Designing a minibinder against a leucine-responsive regulatory protein

The binder covers a helix and the neighbouring strand on its target, an Lrp/AsnC family transcriptional regulator from Pseudomonadaceae. All structures and binding effects here are computed, not measured.

Target sequence: MDHIDRRLIDLLLVEGRASYADLGRRLGLSAPAIAERIAKLEDAGIITGYGARIDRRALGYGTECLISLRLHSTSQGPVLKKLEALPQLLACHRVTGEDCLMLRVAVRDMGELESLIDQLNQFGMSRTVVVLSTPFERPLPLLPG

Starting binder, 77 residues: RLTLAEELLEAFARLARRRVGSGRPQMELTAEPDDDGDYVDVYLEFRKPDGRLLFSFEIEIPADEFDRFLALARRLQ

The two are predicted to dock like this:
Amino acid sequence: MDHIDRRLIDLLLVEGRASYADLGRRLGLSAPAIAERIAKLEDAGIITGYGARIDRRALGYGTECLISLRLHSTSQGPVLKKLEALPQLLACHRVTGEDCLMLRVAVRDMGELESLIDQLNQFGMSRTVVVLSTPFERPLPLLPG
Amino acid sequence: RLTLAEELLEAFARLARRRVGSGRPQMELTAEPDDDGDYVDVYLEFRKPDGRLLFSFEIEIPADEFDRFLALARRLQ
Repeated sequence: MDHIDRRLIDLLLVEGRASYADLGRRLGLSAPAIAERIAKLEDAGIITGYGARIDRRALGYGTECLISLRLHSTSQGPVLKKLEALPQLLACHRVTGEDCLMLRVAVRDMGELESLIDQLNQFGMSRTVVVLSTPFERPLPLLPG
Repeated sequence: RLTLAEELLEAFARLARRRVGSGRPQMELTAEPDDDGDYVDVYLEFRKPDGRLLFSFEIEIPADEFDRFLALARRLQ
């Protein structure tokens, strides 16, 4: 991975629908050279996929929460499989501490949140904080300096 | 019309009652004003009658909404 690949990644993170010709004009490369670099990044597993960025609030998901879940005493593996099936969960992190998971969730109303908390209580004790806003979020750290 | 904090309170209180069944859940509220006094940090814990924790939530409430929130909490207790 060289500095041209990093610039290509940065452009794709912002303008994922940019044509190979447009990317080439910005990076001083031909469209075929861009295509080759993208293919290598995909084959190496550095580019894992493509997708639209969506404003969840526009689809009715107006409430976002961070939920810490302290598991009762069960092995985390079976619980993680069950959590992955819950539609409201956006992310599940295994964090340091005693059997603690940090969940990011989005719900359309309080009924959905209540139902989710009820389901989580089968696995352990939960603590919920509401996300009031997200001033920024980046998929990749900025390059220094 | 209920604030977000009041909706949370009602939802969690309703859930706690359902989880406890025939007893009454314990609700413990702690409130700490911020340094500027514009907001109150509210911590609510819901426990079984035997003291075991079910779940909790934490939310920041504008100071001018806190008395109303507290009154609702007392009614749900």

The binder's first helix lies across the target's helix, while its third strand pairs with the target's strand. Each step edits the binder and is compared with the baseline, the best design so far. Edits carry forward only when they produce a new baseline.

1. What do E7D, R14E, L15V and F55W do together? The predicted effect is strongly negative, and the model cannot place the variant reliably. In the baseline, binder R14 forms a salt bridge with target E114, so a glutamate there probably brings repulsion. L15 and F55 both cover target I117, and resizing them may spoil that fit.

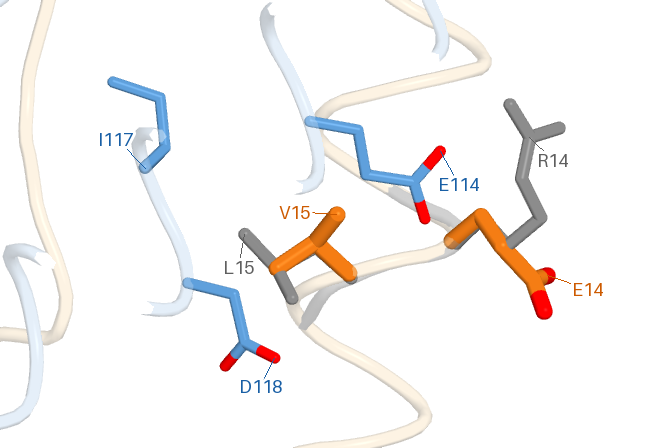
L15V and R14E, laid onto the earlier design's pose near target E114, I117 and D118, with old side chains gray, new ones orange and target residues blue. Dashes in these pictures mark polar contacts in a single prediction; a bond that most other predictions lack is treated as absent in the text.

2. How does the binder fare with E7Q, Y39R, Y43E and L53Q? It ranks higher and becomes the baseline. The new glutamines keep the old contacts, Q7 with target M110 and Q53 with target M125. On the second strand, where neither tyrosine had a steady contact, R39 now grazes target L132 and E43 grazes target R127. That charge pairing may help, but no edit is tested alone.

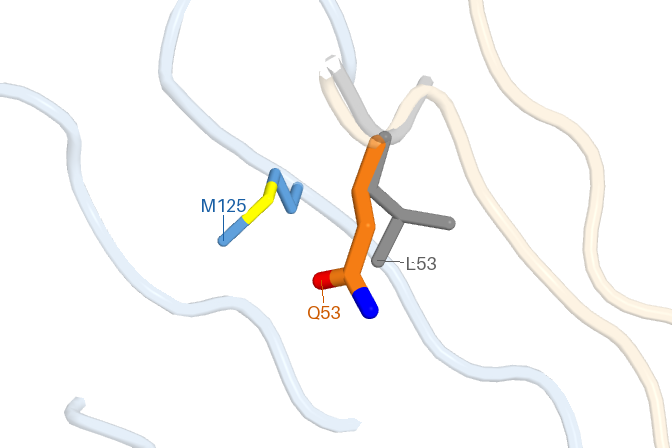
L53Q beside target M125.

3. What follows from L8F, S56Q, F57N and E58T? The variant ranks far lower, with no dependable placement. Three edits fall on the pairing strand, where binder S56 and E58 make backbone hydrogen bonds and F57 rests against target T128. Asparagine is less hydrophobic and suits strands poorly, so F57N is a plausible cause.

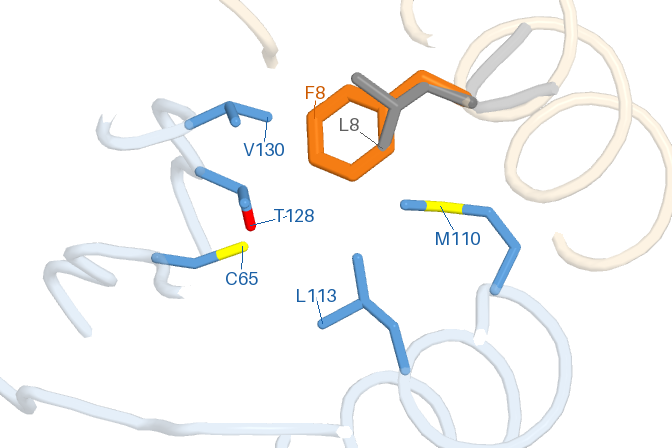
L8F among target C65, M110, L113, T128 and V130.

4. What about L8V with L44V? The predicted effect is positive, and both carry forward. Binder V8 keeps leucine's contacts with target M110 and V130, while position 44 stays off the interface. Binder F12 now reaches target L113, perhaps because the helix settles differently, although R19 loses its hydrogen bond to the backbone of target D118.

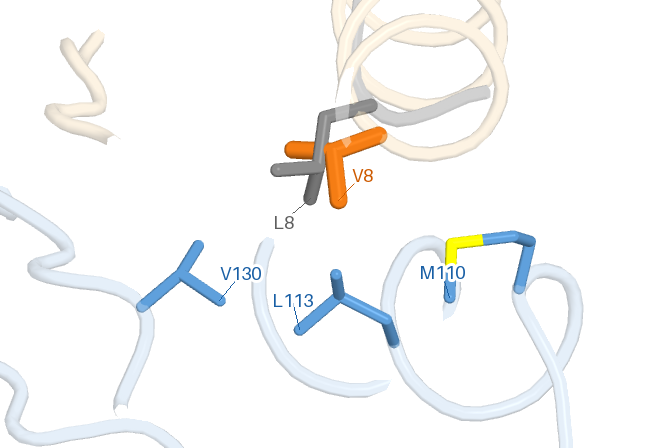
L8V beside target M110, L113 and V130.

5. Where do R14K, L15F, E43A and E58D leave the design? It ranks much lower, and its position on the target is uncertain. In the baseline, binder E43 and E58 both form salt bridges with target R127. Alanine removes one charge and aspartate shortens the other's reach, while F15 may crowd the target's helix.

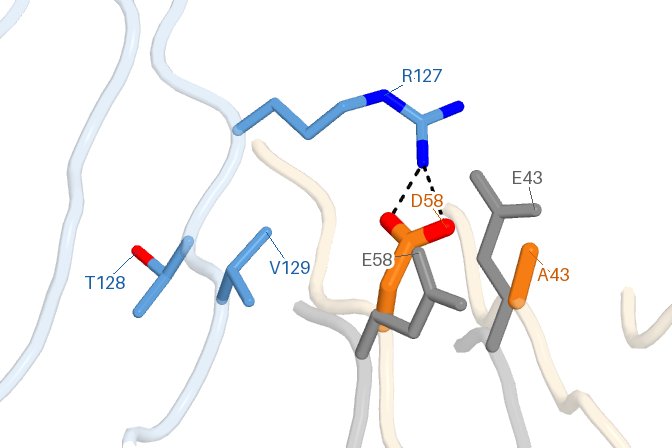
E58D and E43A near target R127, T128 and V129.

6. What is the effect of R19L, L70R and A73V? They are predicted to strengthen binding and join the baseline. Binder R19 had a salt bridge with target D118 and a hydrogen bond to target N121, but leucine only brushes them. Binder L54 also loses its backbone bond to N121, and positions 70 and 73, on the second helix, stay clear of the target. The contacts do not explain the gain.

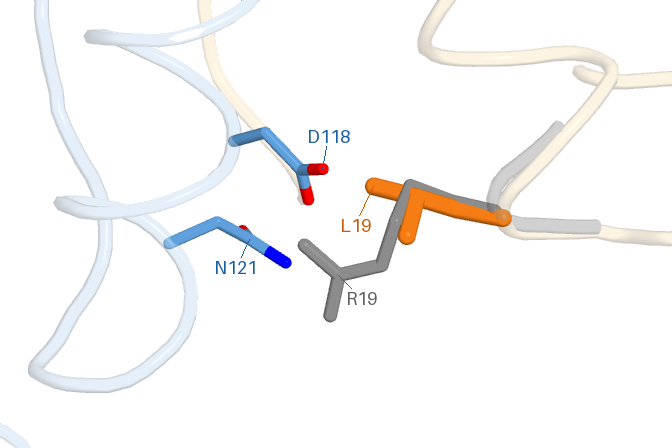
R19L beside target D118 and N121.

7. How do V8L, L29V, F55I and S56T compare with the baseline? They rank far lower. Binder positions 8 and 12 both lose target L113, and I55 only skims target I117, which phenylalanine covered. T56 keeps its backbone bonds and position 29 stays off the interface, but binder E58 and I59 lose their hold on target V130. Looser hydrophobic packing and strand pairing are likely causes.

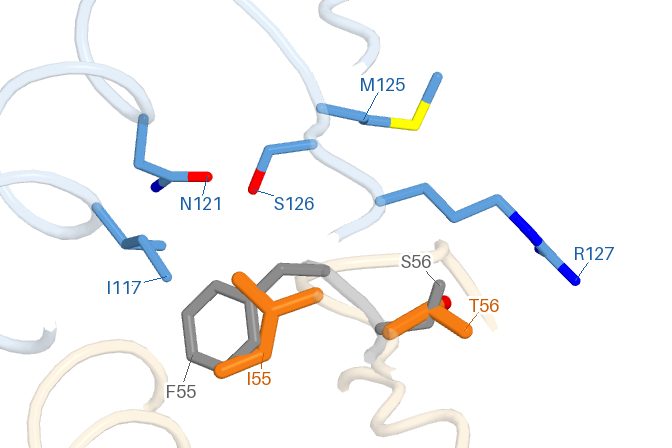
S56T and F55I near target I117, N121, M125, S126 and R127.

8. What happens with F12Y and R18H? Binding is predicted to weaken sharply. Binder Y12 still meets target L113 and I117 and now hydrogen-bonds to T128. Histidine, shorter and mostly uncharged, loses arginine's salt bridges to target E114 and D118. That loss probably matters, though a hydroxyl in the hydrophobic patch may also be costly.

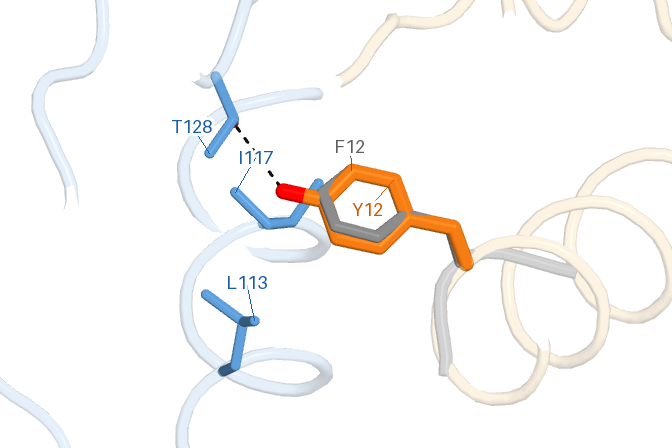
F12Y among target L113, I117 and T128.

9. What comes of S56D and I59V? The predicted effect is negative. Binder D56 keeps its backbone bonds and adds a salt bridge to target R127, and binder L4 gains contact with target V130. The shorter V59, however, no longer reaches target L132, which may outweigh those additions.

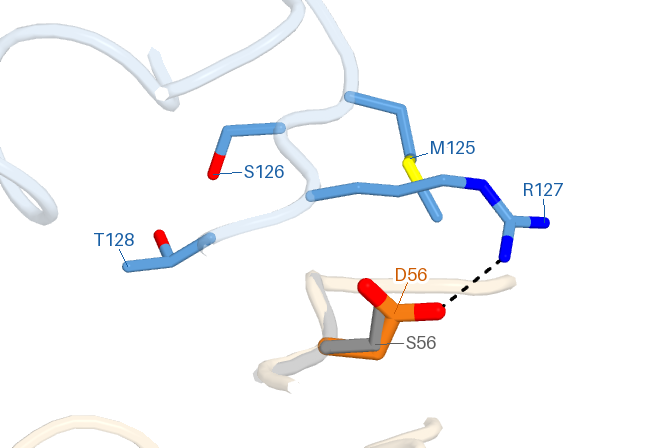
S56D near target M125, S126, R127 and T128.

10. How does R18N with S56Q turn out? The pair ranks lower. Binder Q56 preserves the strand pairing and leans against target R127. Neutral N18 gives up the salt bridges to target E114 and D118 and only just reaches E114, again suggesting that this acidic patch favors a long, positive side chain.

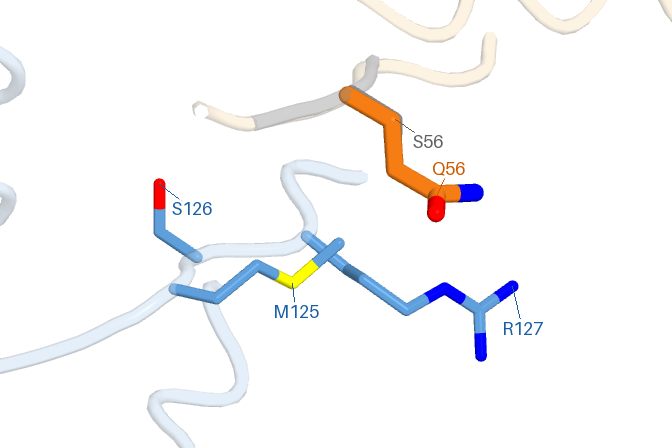
S56Q near target M125, S126 and R127.

11. What do the loop edits D35A and Q53E bring? The ranking is essentially unchanged, so the baseline stands. Position 35 has no steady target contact either way. Binder E53 keeps its contact with target M125 and adds a salt bridge to R127, which may offer little because binder E43 already pairs with that arginine.

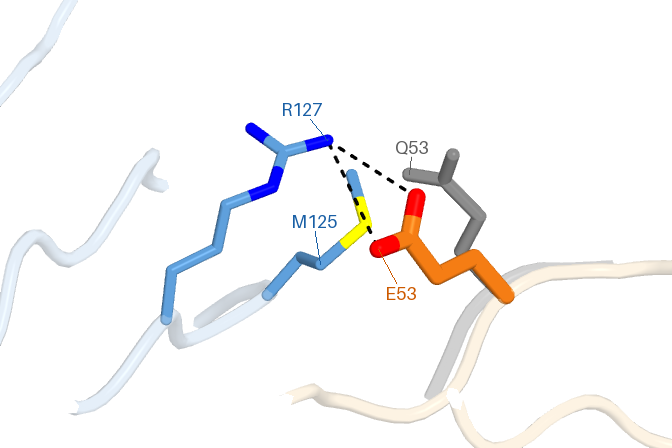
Q53E beside target M125 and R127.

12. What results from V8L and L15M? The predicted effect is strongly negative. As in step 7, leucine at 8 comes with binder positions 8 and 12 losing target L113, which suggests that its shape fits less well than valine's. Flexible M15 also loses leucine's contact with target D118, while keeping E114 and I117.

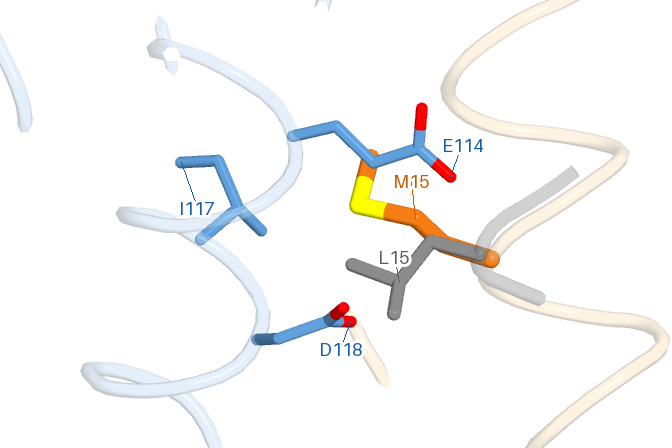
L15M beside target E114, I117 and D118.

13. How does the first helix take A11E, R14K, L15Y and L19I? The design ranks far lower, and no trustworthy complex emerges. Binder A11 sits close to target M110 and E114, where a glutamate could bring both crowding and repulsion. Tyrosine may also be too bulky for the space L15 fills against target I117.

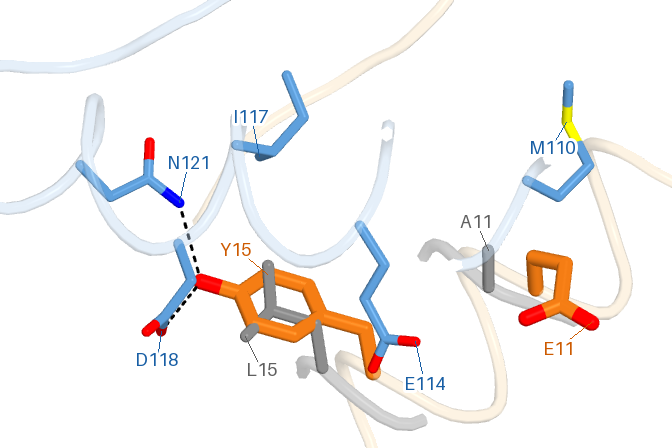
L15Y and A11E near target M110, E114, I117, D118 and N121.

14. What about F55I, S56T and I59L on the third strand? They are predicted to weaken binding greatly, leaving the placement unresolved. In the baseline, binder F55 covers target I117, and I59 meets target V130 and L132. The first two edits also appear in step 7, so suspicion falls on them, particularly the loss of the ring at 55.

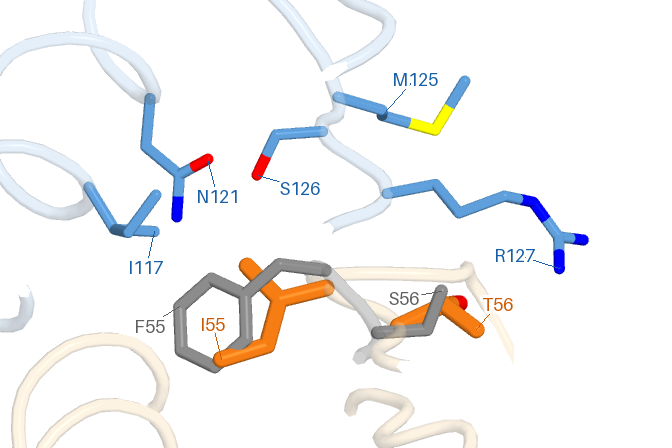
S56T and F55I near target I117, N121, M125, S126 and R127.

15. What do R14F and F57Y do? The variant ranks much lower. Binder F14 still lies against target E114 but cannot form arginine's salt bridge, and Y57 keeps phenylalanine's contact with target T128. The lost charge pair is the visible change, though the added hydroxyl could contribute.

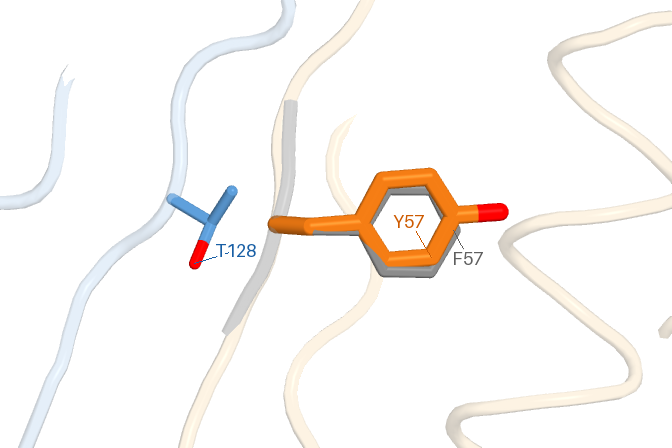
F57Y beside target T128.

16. How do V8F and L19Y perform? The predicted effect is about neutral, and neither is kept. Binder F8 retains valine's contacts and extends to target T63 and C65. Y19 hydrogen-bonds to target D118 and N121, which leucine only brushed. The extra contacts bring no net gain, but they suggest that position 8 has room for a ring.

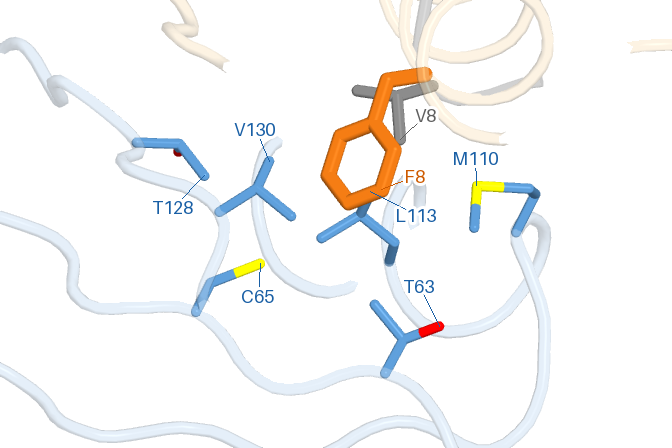
V8F among target T63, C65, M110, L113, T128 and V130.

17. What follows from V8Q, A11L and L54Y? The predicted effect is strongly negative, with no reliable binding position. Glutamine puts a polar group where binder V8 meets hydrophobic target M110, L113 and V130, and L11 may crowd the target's helix. The role of position 54, previously in light contact with target N121, M125 and S126, is unclear.

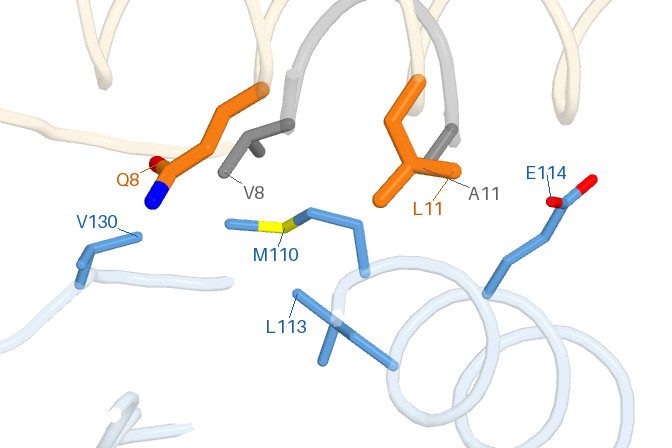
V8Q and A11L near target M110, L113, E114 and V130.

18. How does the design respond to R18N, R39Y and F57H? It ranks far lower and cannot be placed with confidence. R18N again removes the charge facing target E114 and D118, and histidine is more polar than the phenylalanine against target T128. The fall exceeds that of step 10, hinting that F57H, or R39Y near target L132, adds a cost.

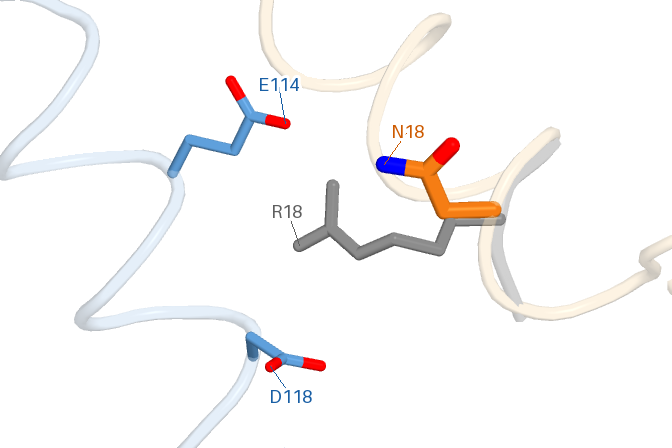
R18N beside target E114 and D118.

The best design is the baseline from step 6, carrying E7Q, L8V, R19L, Y39R, Y43E, L44V, L53Q, L70R and A73V. It ranks far higher than the start, and its interface is confidently predicted.

Final binder: RLTLAEQVLEAFARLARRLVGSGRPQMELTAEPDDDGDRVDVEVEFRKPDGRQLFSFEIEIPADEFDRFRALVRRLQ

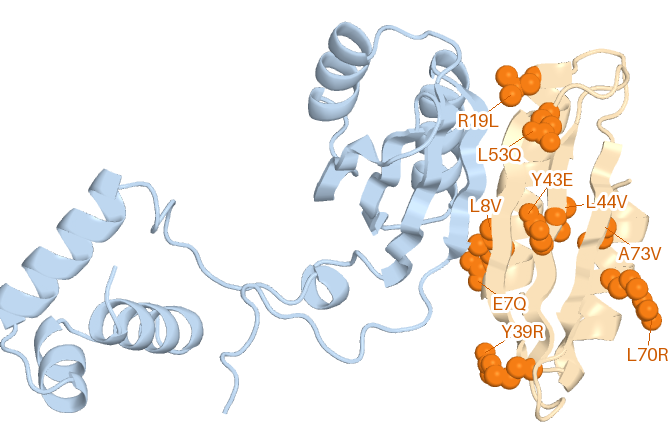
The final complex, with the target pale blue, the binder pale orange and side chains that differ from the start shown as orange spheres.

What does this target want? Since edits came in groups, single-position preferences are inferences. The predictions favor hydrophobic cover over target M110, L113, I117, T128, V130 and L132, supplied by binder V8, F12, L15, F55, F57 and I59. They favor arginines at binder 14 and 18 facing target E114 and D118, and a small residue at 11. Along the strand, they favor backbone pairing from binder 56 and 58 to target S126, T128 and V130, with binder E43 beside target R127.

The predictions argue against removing either arginine, putting leucine or a polar residue at 8, replacing L15 or the interface phenylalanines, and shortening I59. Extra polar contacts from binder 19, 53 or 56 come with no predicted gain in the combinations tried.